# Antibody Fv designs against pantothenate kinase from Aquificaceae

Target sequence: MKVYNKEDLSYKNIVVLEDGKPPEKIEVTEDIIKIYSSRKVFEIPAKSLRGKAILDRLNYQGELTQEIYI

Starting Fv, numbered sequentially along each chain: VH: EVQLVESGGGVVQPGGSLRLSCAASGFTFSNYLMHWVRQAPGKGLEWVSVILPGKGTTYYADSVKGRFSISRDDSKNSLYLQMNSLRTEDTALYYCAKEDPSTLTSSGGFSTILDVWGQGTTVTVSS VL: QSVLTQPPSASGTPGQRVTISCSGSSSNIGYSGVNWYQQLPGTAPKLLIYSNNKRPSGVPDRFSGSKSGTSASLAISGLQSEDEADYYCAAESSSGRVVFGGGTKLTVL

Here is the predicted structure of the unmutated complex.
Amino acid sequence: MKVYNKEDLSYKNIVVLEDGKPPEKIEVTEDIIKIYSSRKVFEIPAKSLRGKAILDRLNYQGELTQEIYI
Amino acid sequence: EVQLVESGGGVVQPGGSLRLSCAASGFTFSNYLMHWVRQAPGKGLEWVSVILPGKGTTYYADSVKGRFSISRDDSKNSLYLQMNSLRTEDTALYYCAKEDPSTLTSSGGFSTILDVWGQGTTVTVSS
Amino acid sequence: QSVLTQPPSASGTPGQRVTISCSGSSSNIGYSGVNWYQQLPGTAPKLLIYSNNKRPSGVPDRFSGSKSGTSASLAISGLQSEDEADYYCAAESSSGRVVFGGGTKLTVL
């Protein structure tokens, strides 16, 4: 399991649509991505198209100038 | 306003090639999954391909795998479909479509949401 | 043969309620949320329902969707002549592909 806390999410420019804020935490297992908002935990399959796109964003090493909404 | 405008369609012979383009505006193109979907005359919708943001991972329908290549140029807000070894069954109206980032829903689960479509560009493959 | 099965046609009279079914499997409808697209004659498809039962801005509340197990349904209440169109269900498969139903032509009598 890999855990992305707020420090790890710096410069990723990710916004959770449910609360309009950056996620508190993202946890990644082989099968599931858990996204923690201020109020809820969302799950998406890691192997889904959207799950793979989230992982690509988390693994991106360059600067990002635009937000994504999840 | 989000807009997608396809171009590059035409008439080609079997075995020929075409390159389709899709110009995007009104959203941050580089952060979105982008799709091609086609519709043969009088037929239903058929998904063709997707390209993911970031490193640009691609997936294809079996019917086009090995012949079509999806790509993107984020600096030009543009999506492309290179179509090689065209066959008569590739004759269709080709749409580009934008995936909506709202896939996280508490009650509906995840899904691939194609929220904006272009008008399409026509590809005719005939001898 | 489409991966998701829809009836090829449906009909109703103005004011009636019509449902359109979409049948899949555990690897698509049982795996992901279901979207519905409306295609008016001569136009591009338009998102009508997403995530099983949610409506985009501008879609009247007489359109509704539901999902149970590996099947989904689109319902149109208060049927109007402008609802005459083709309707497609869609889902994502566990193999990372987007799959569509074969489409249903709705006729308003």

All structures and outcomes here were computed, so each verdict reflects a predicted interface and not a laboratory measurement.

## The VH loops

Round 1 made four changes to the starting design, the first reference: VH N31E, L52W, P101L and S106Q. VH N31 in CDR-H1 had rested against target I68, and VH L52 in CDR-H2 against target K52 and A53. In CDR-H3, VH P101 had met target Y69, while VH S106 had only grazed target K40 and F42. According to the model, the combination likely weakened binding severely, and it was discarded. The variant could not be placed reliably on the target. A tryptophan may have been too bulky beside the target helix, but no single change could be blamed.

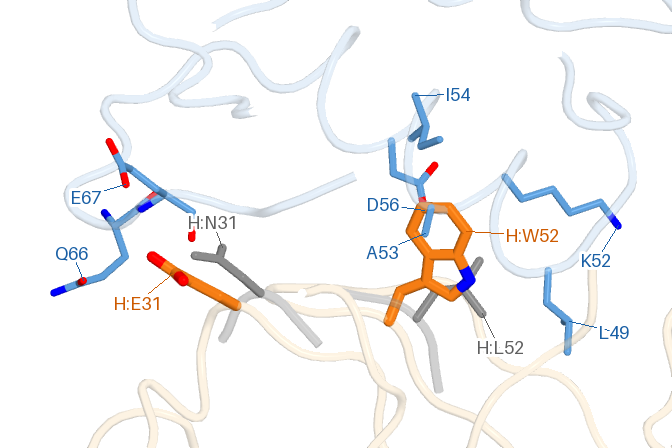
VH L52W and N31E laid onto the reference pose near target L49, K52, A53, I54, D56, Q66 and E67, with old side chains in gray, new ones in orange and target residues in blue. These views use one predicted model apiece and draw its polar contacts as dashes; some don't hold up in repeat predictions, and the text doesn't count them.

Round 2 tested VH G54F in CDR-H2, where the glycine had made no consistent contact with the target. With this change adopted, the target was predicted to be held more tightly, and the variant became the reference. The new ring lay against R57 in the target helix. Arginine offers an aromatic ring both an aliphatic stem and a flat, charged tip, so the gain probably came from covering surface that glycine could not reach.

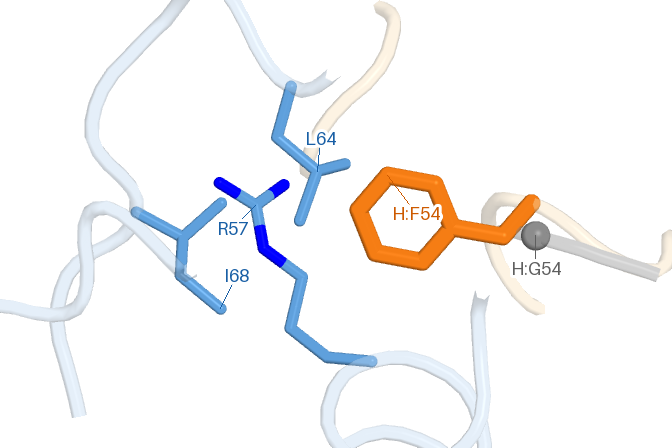
VH G54F with target R57, L64 and I68.

## CDR-L3 and the start of the target helix

Round 3 paired VL E92Q with VL G96R, both in CDR-L3. VL E92 had sat against target S48 and L49 and formed a hydrogen bond to the L49 backbone, while VL G96 had only brushed target L49. With these changes, the modelled complex seemed far more loosely bound, and the reference was kept. No dependable binding arrangement emerged. The pair removed a negative charge and added a positive one near target R50 and K52, which may have been electrostatically unfavorable.

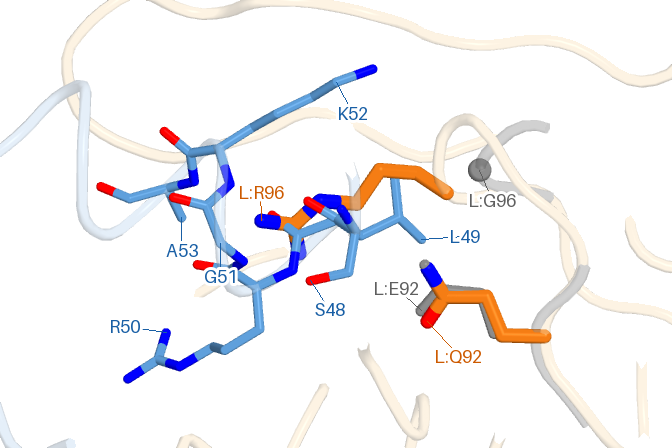
VL E92Q and G96R laid onto the reference pose beside target S48, L49, R50, G51, K52 and A53.

Round 4 changed the same glutamate alone, as VL E92I, replacing the side chain that had bonded to the target L49 backbone. The model indicated that this likely diminished binding greatly, and the change was dropped. The position of the Fv on the target again became uncertain. Backbone NH groups at the start of a helix lack partners within that helix, and a carboxylate suits them well. The glutamate plausibly served as such a cap, which isoleucine could not do.

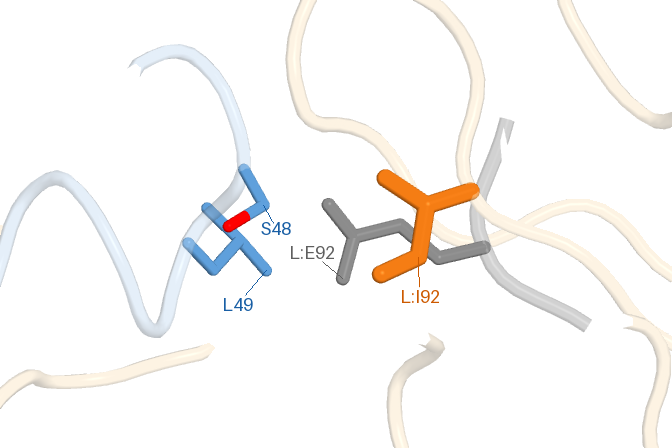
VL E92I with target S48 and L49.

Round 5 combined VL E92M with VH T103R. Besides the glutamate's contacts with target S48 and L49, this affected a CDR-H3 threonine that had lightly touched target I44 and R50. The target was expected to be held much more weakly, so neither change was kept. The model found no convincing pose, and an arginine near target R50 may have added repulsion. Every variant lacking VL E92 had now fared badly, which suggested that neither a flexible hydrophobic chain nor a neutral amide could replace its charge, although only isoleucine had been tested alone.

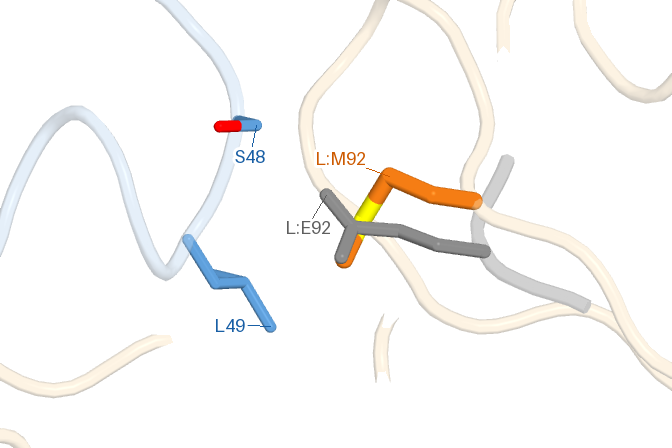
VL E92M with target S48 and L49.

## Hydrophobic contacts and the edges of the VH footprint

Round 6 introduced VH P101N and L104V in CDR-H3. The proline had leaned on target Y69, and the leucine on a hydrophobic patch formed by target F42, I44 and I70. With this pair, the predicted complex seemed more loosely bound, and the reference stood. VH N101 formed a hydrogen bond through its backbone to target R50 and another to the backbone of target Y69. VH V104 met target E18 and F42 but no longer I44 or I70, and VH N31 lost target I68. The new polar bonds apparently did not repay the lost nonpolar contact, though the two changes were not separated.

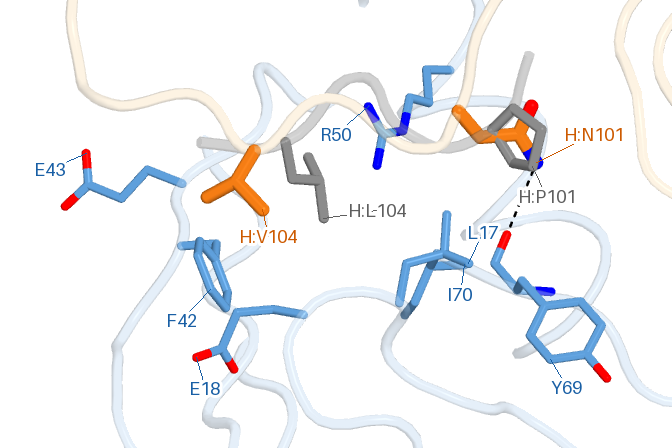
VH L104V and P101N with target L17, E18, F42, E43, R50, Y69 and I70.

Round 7 tested VH L33F in CDR-H1, where the leucine had contacted target L49. By the model's account, the change likely reduced binding sharply, and it was not carried into the next round. The phenylalanine reached target L49, R50 and A53, and VH P101 gained target L17. However, VH N31 lost target I68, VH L52 lost target K52, and VH P53 lost target A53. Among these particular neighbors, the larger ring seemed to win its own contacts by displacing others.

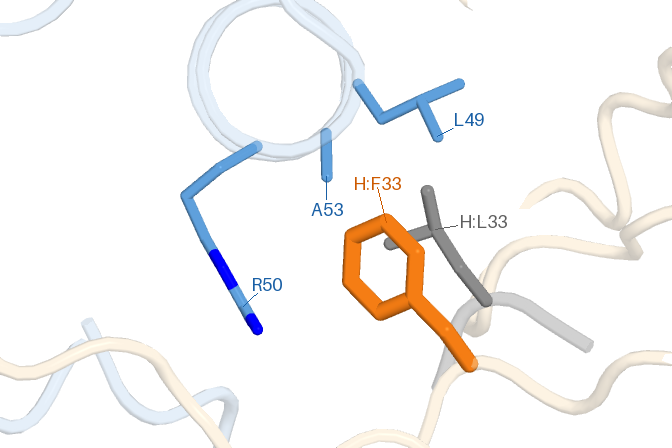
VH L33F with target L49, R50 and A53.

Round 8 enlarged two CDR-H3 residues through VH L104F and F110W. The leucine had covered target F42, I44 and I70, and the phenylalanine target I44, P45 and S48. The target was predicted to be held about equally tightly, and the reference was retained. VH F104 kept target F42 and I44 while trading I70 for R50, VH W110 had the same partners as its predecessor, and VH P101 picked up target L17. This face of the target appeared to accept larger aromatic groups without rewarding them.

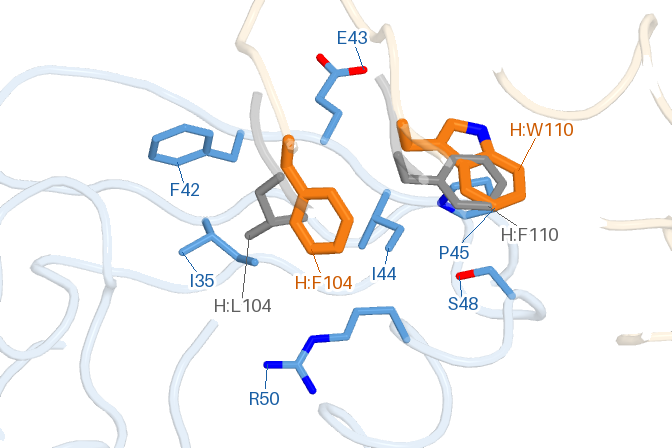
VH L104F and F110W with target I35, F42, E43, I44, P45, S48 and R50.

Round 9 made the single change VH V50W in CDR-H2, at a valine that had abutted target L49. The computed complex seemed far more loosely bound, so the valine stayed. The variant had no well-defined placement on the target. Because target L49 was already surrounded by VH L33, VH Y59 and VL E92, there was probably no room for an indole ring.

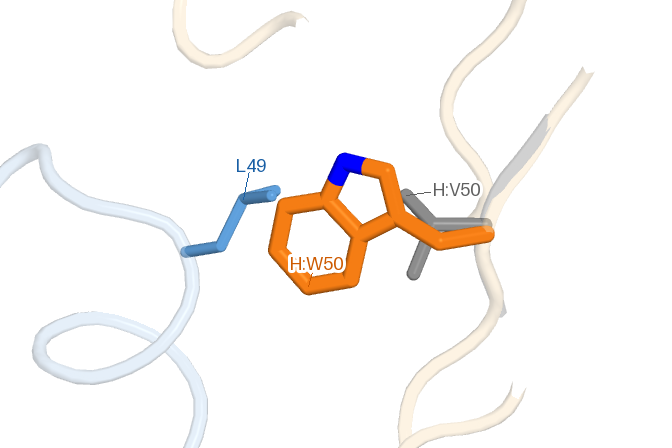
VH V50W laid onto the reference pose beside target L49.

Round 10 combined VH T28Y in CDR-H1 with VH S106A in CDR-H3. The threonine had touched target Q66, and the serine had skimmed target V41 and F42. The model suggested that the pair likely had little effect on binding, and it was not adopted. VH Y28 still met target Q66, and VH A106 only grazed target K40, V41 and F42. Elsewhere, VH L33 gained target A53 while VH P101 lost target Y69. Both changed positions seemed too peripheral for these substitutions to matter.

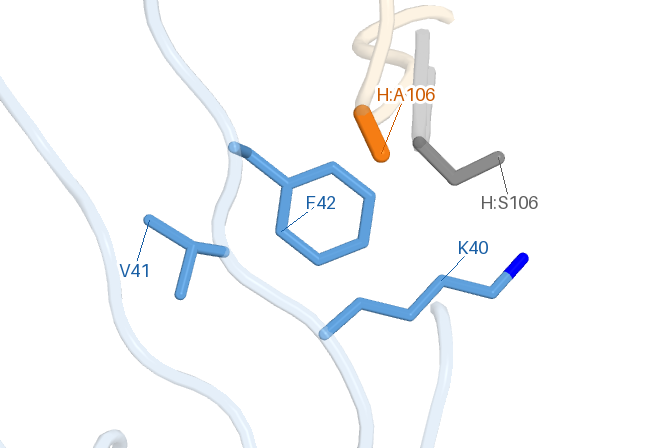
VH S106A with target K40, V41 and F42.

## The target helix and nearby loops

Round 11 paired VH T103S with VL G96L. The threonine had made only marginal contact with target I44 and R50, as had the glycine with target L49. With both in place, the target was predicted to be held more tightly, and this variant became the reference. VL L96 settled against target S48, L49 and K52, whereas VH S103 merely brushed target R50. VH L33 gained target A53, and VH Y59 lost a hydrogen bond to target K52. The contacts pointed to the leucine filling space beside the helix, where round 3 had placed a charged arginine, but a contribution from the serine could not be excluded.

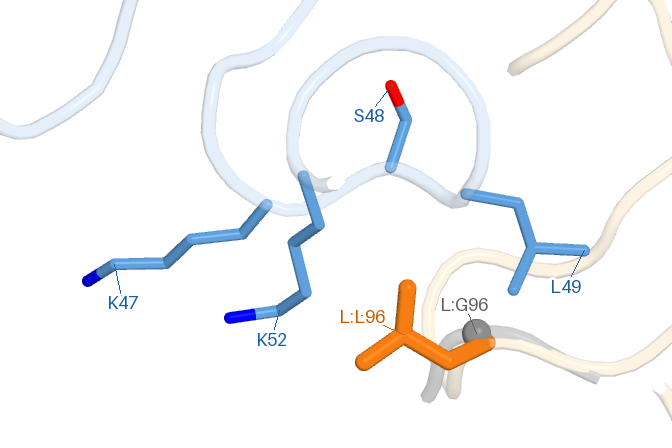
VL G96L with target K47, S48, L49 and K52.

Round 12 introduced VH Y59I in CDR-H2 and VL V98L in CDR-L3. The tyrosine had lain across target L49 and K52, and the valine had been just within reach of target L49. With these changes, the modelled complex seemed more loosely bound, and both were set aside. VH I59 retained only a faint contact with target L49, and VL L98 had no persistent target partner. Losing the broad aromatic face was a plausible cause, although the VL change may have shared the responsibility.

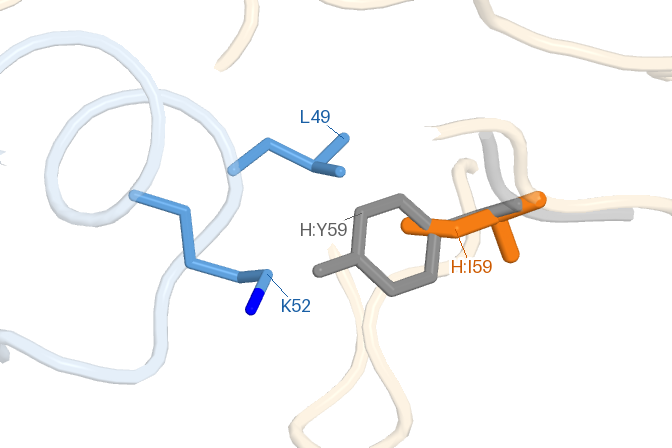
VH Y59I with target L49 and K52.

Round 13 tested VH S102P in CDR-H3, where the serine had rested on target L17. According to the model, this likely left binding about the same, and the reference was unchanged. The proline kept the contact with target L17, and VH N31 gained a hydrogen bond to the backbone of target E67. The loop apparently tolerated a more rigid residue, and the serine hydroxyl seemed dispensable.

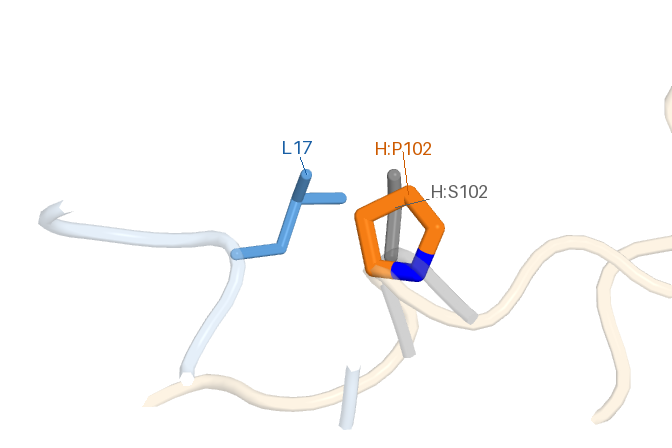
VH S102P with target L17.

Round 14 tried VH Y59F, removing only the hydroxyl from the ring that had covered target L49 and K52. The target was expected to be held about as tightly as before, and the tyrosine was retained. Phenylalanine preserved both contacts. Together with round 12, this suggested that the ring mattered more than its hydroxyl.

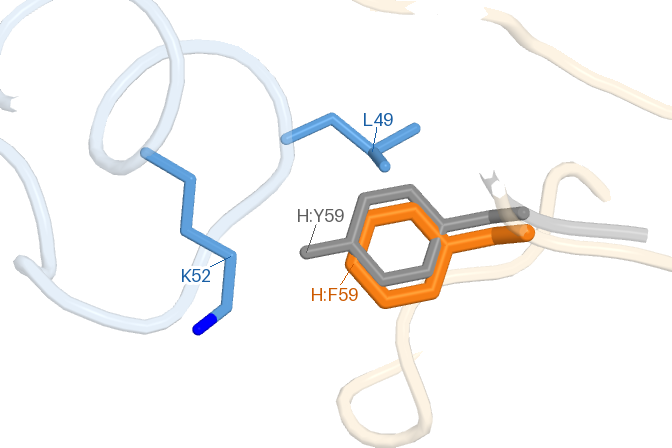
VH Y59F with target L49 and K52.

Round 15 combined VH L33F, P53D, E99Q and P101L. VH L33 had contacted target L49 and A53, and VH P53 in CDR-H2 had grazed target A53 and D56. In CDR-H3, VH E99 had formed a salt bridge with target R50, and VH P101 had lightly touched target L17, R50, Y69 and I70. With all four, the predicted complex seemed more tightly bound, and the variant became the reference.

VH D53 took over the salt bridge to target R50, leaving VH Q99 in only slight contact with target L49. VH F33 covered target L49, R50 and A53, and VH L101 lay against target L17 and Y69. VH S30 gained a backbone hydrogen bond to target Q66, VH N31 exchanged target I68 for Y69, and VH L52 reached target L49. VH K55 lost target D56, and VH Y59 lost target K52.

VH L33F had fared badly alone in round 7, and VH P101L had belonged to the discarded set of round 1, so their value probably depended on context. Moving the acidic partner of target R50 may have made room for the ring, but no individual change could be credited.

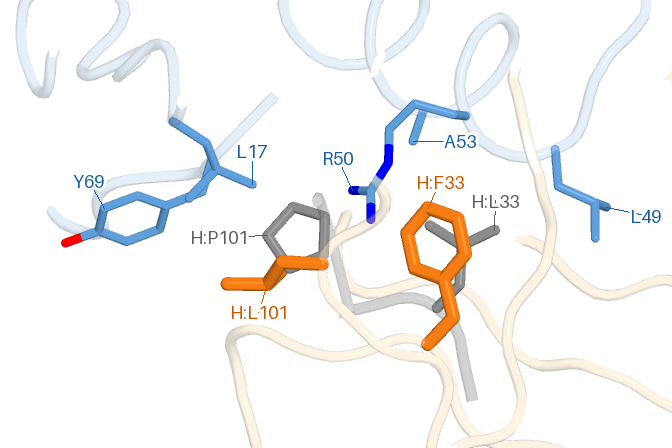
VH L33F and P101L with target L17, L49, R50, A53 and Y69.

## What the target wants from a binder

The round 15 design was the best overall, with a confidently modelled interface and far stronger predicted binding than the start. It carried VH G54F from round 2, VH T103S and VL G96L from round 11, and VH L33F, P53D, E99Q and P101L from round 15.

Final sequence: VH: EVQLVESGGGVVQPGGSLRLSCAASGFTFSNYFMHWVRQAPGKGLEWVSVILDFKGTTYYADSVKGRFSISRDDSKNSLYLQMNSLRTEDTALYYCAKQDLSSLTSSGGFSTILDVWGQGTTVTVSS VL: QSVLTQPPSASGTPGQRVTISCSGSSSNIGYSGVNWYQQLPGTAPKLLIYSNNKRPSGVPDRFSGSKSGTSASLAISGLQSEDEADYYCAAESSSLRVVFGGGTKLTVL

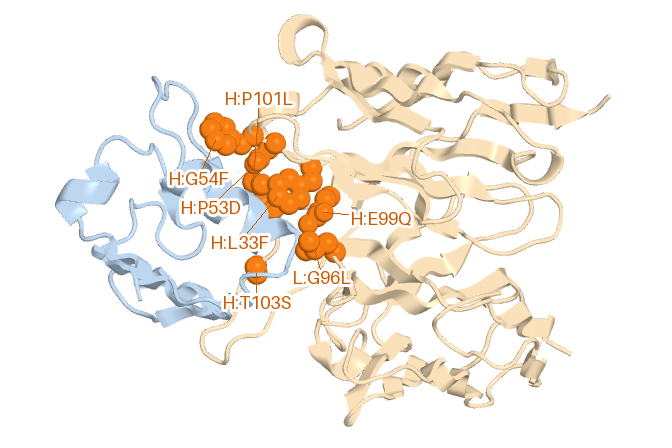
The whole final complex, with the target in pale blue, the binder in pale orange and side chains that differ from the start as orange spheres.

The predictions favored a binder built around target L49 at the start of the helix. Glutamate at VL 92 bonded to its backbone, while a compact valine at VH 50, an aromatic ring at VH 59 and leucines at VH 52 and VL 96 enclosed its side chain. Target R50 had an acidic partner, at VH 99 or, in the best design, VH 53. Farther along, phenylalanine at VH 54 covered target D56, R57, Y60 and L64.

Beyond the helix, the models favored sizeable hydrophobic side chains at VH 104 and 110 for target F42, I44 and P45, with no gain from enlarging them further. The best design also placed leucine at VH 101 against target L17 and Y69, and polar VH S30 and N31 against target Q66.

The predictions argued most clearly against replacing VL E92, putting tryptophan at VH 50, or enlarging VH 33 without changes around it. Less certainly, because these were tested only in combinations, they disfavored arginine near target R50 and K52, tryptophan at VH 52, a shorter side chain at VH 104, and loss of the ring at VH 59.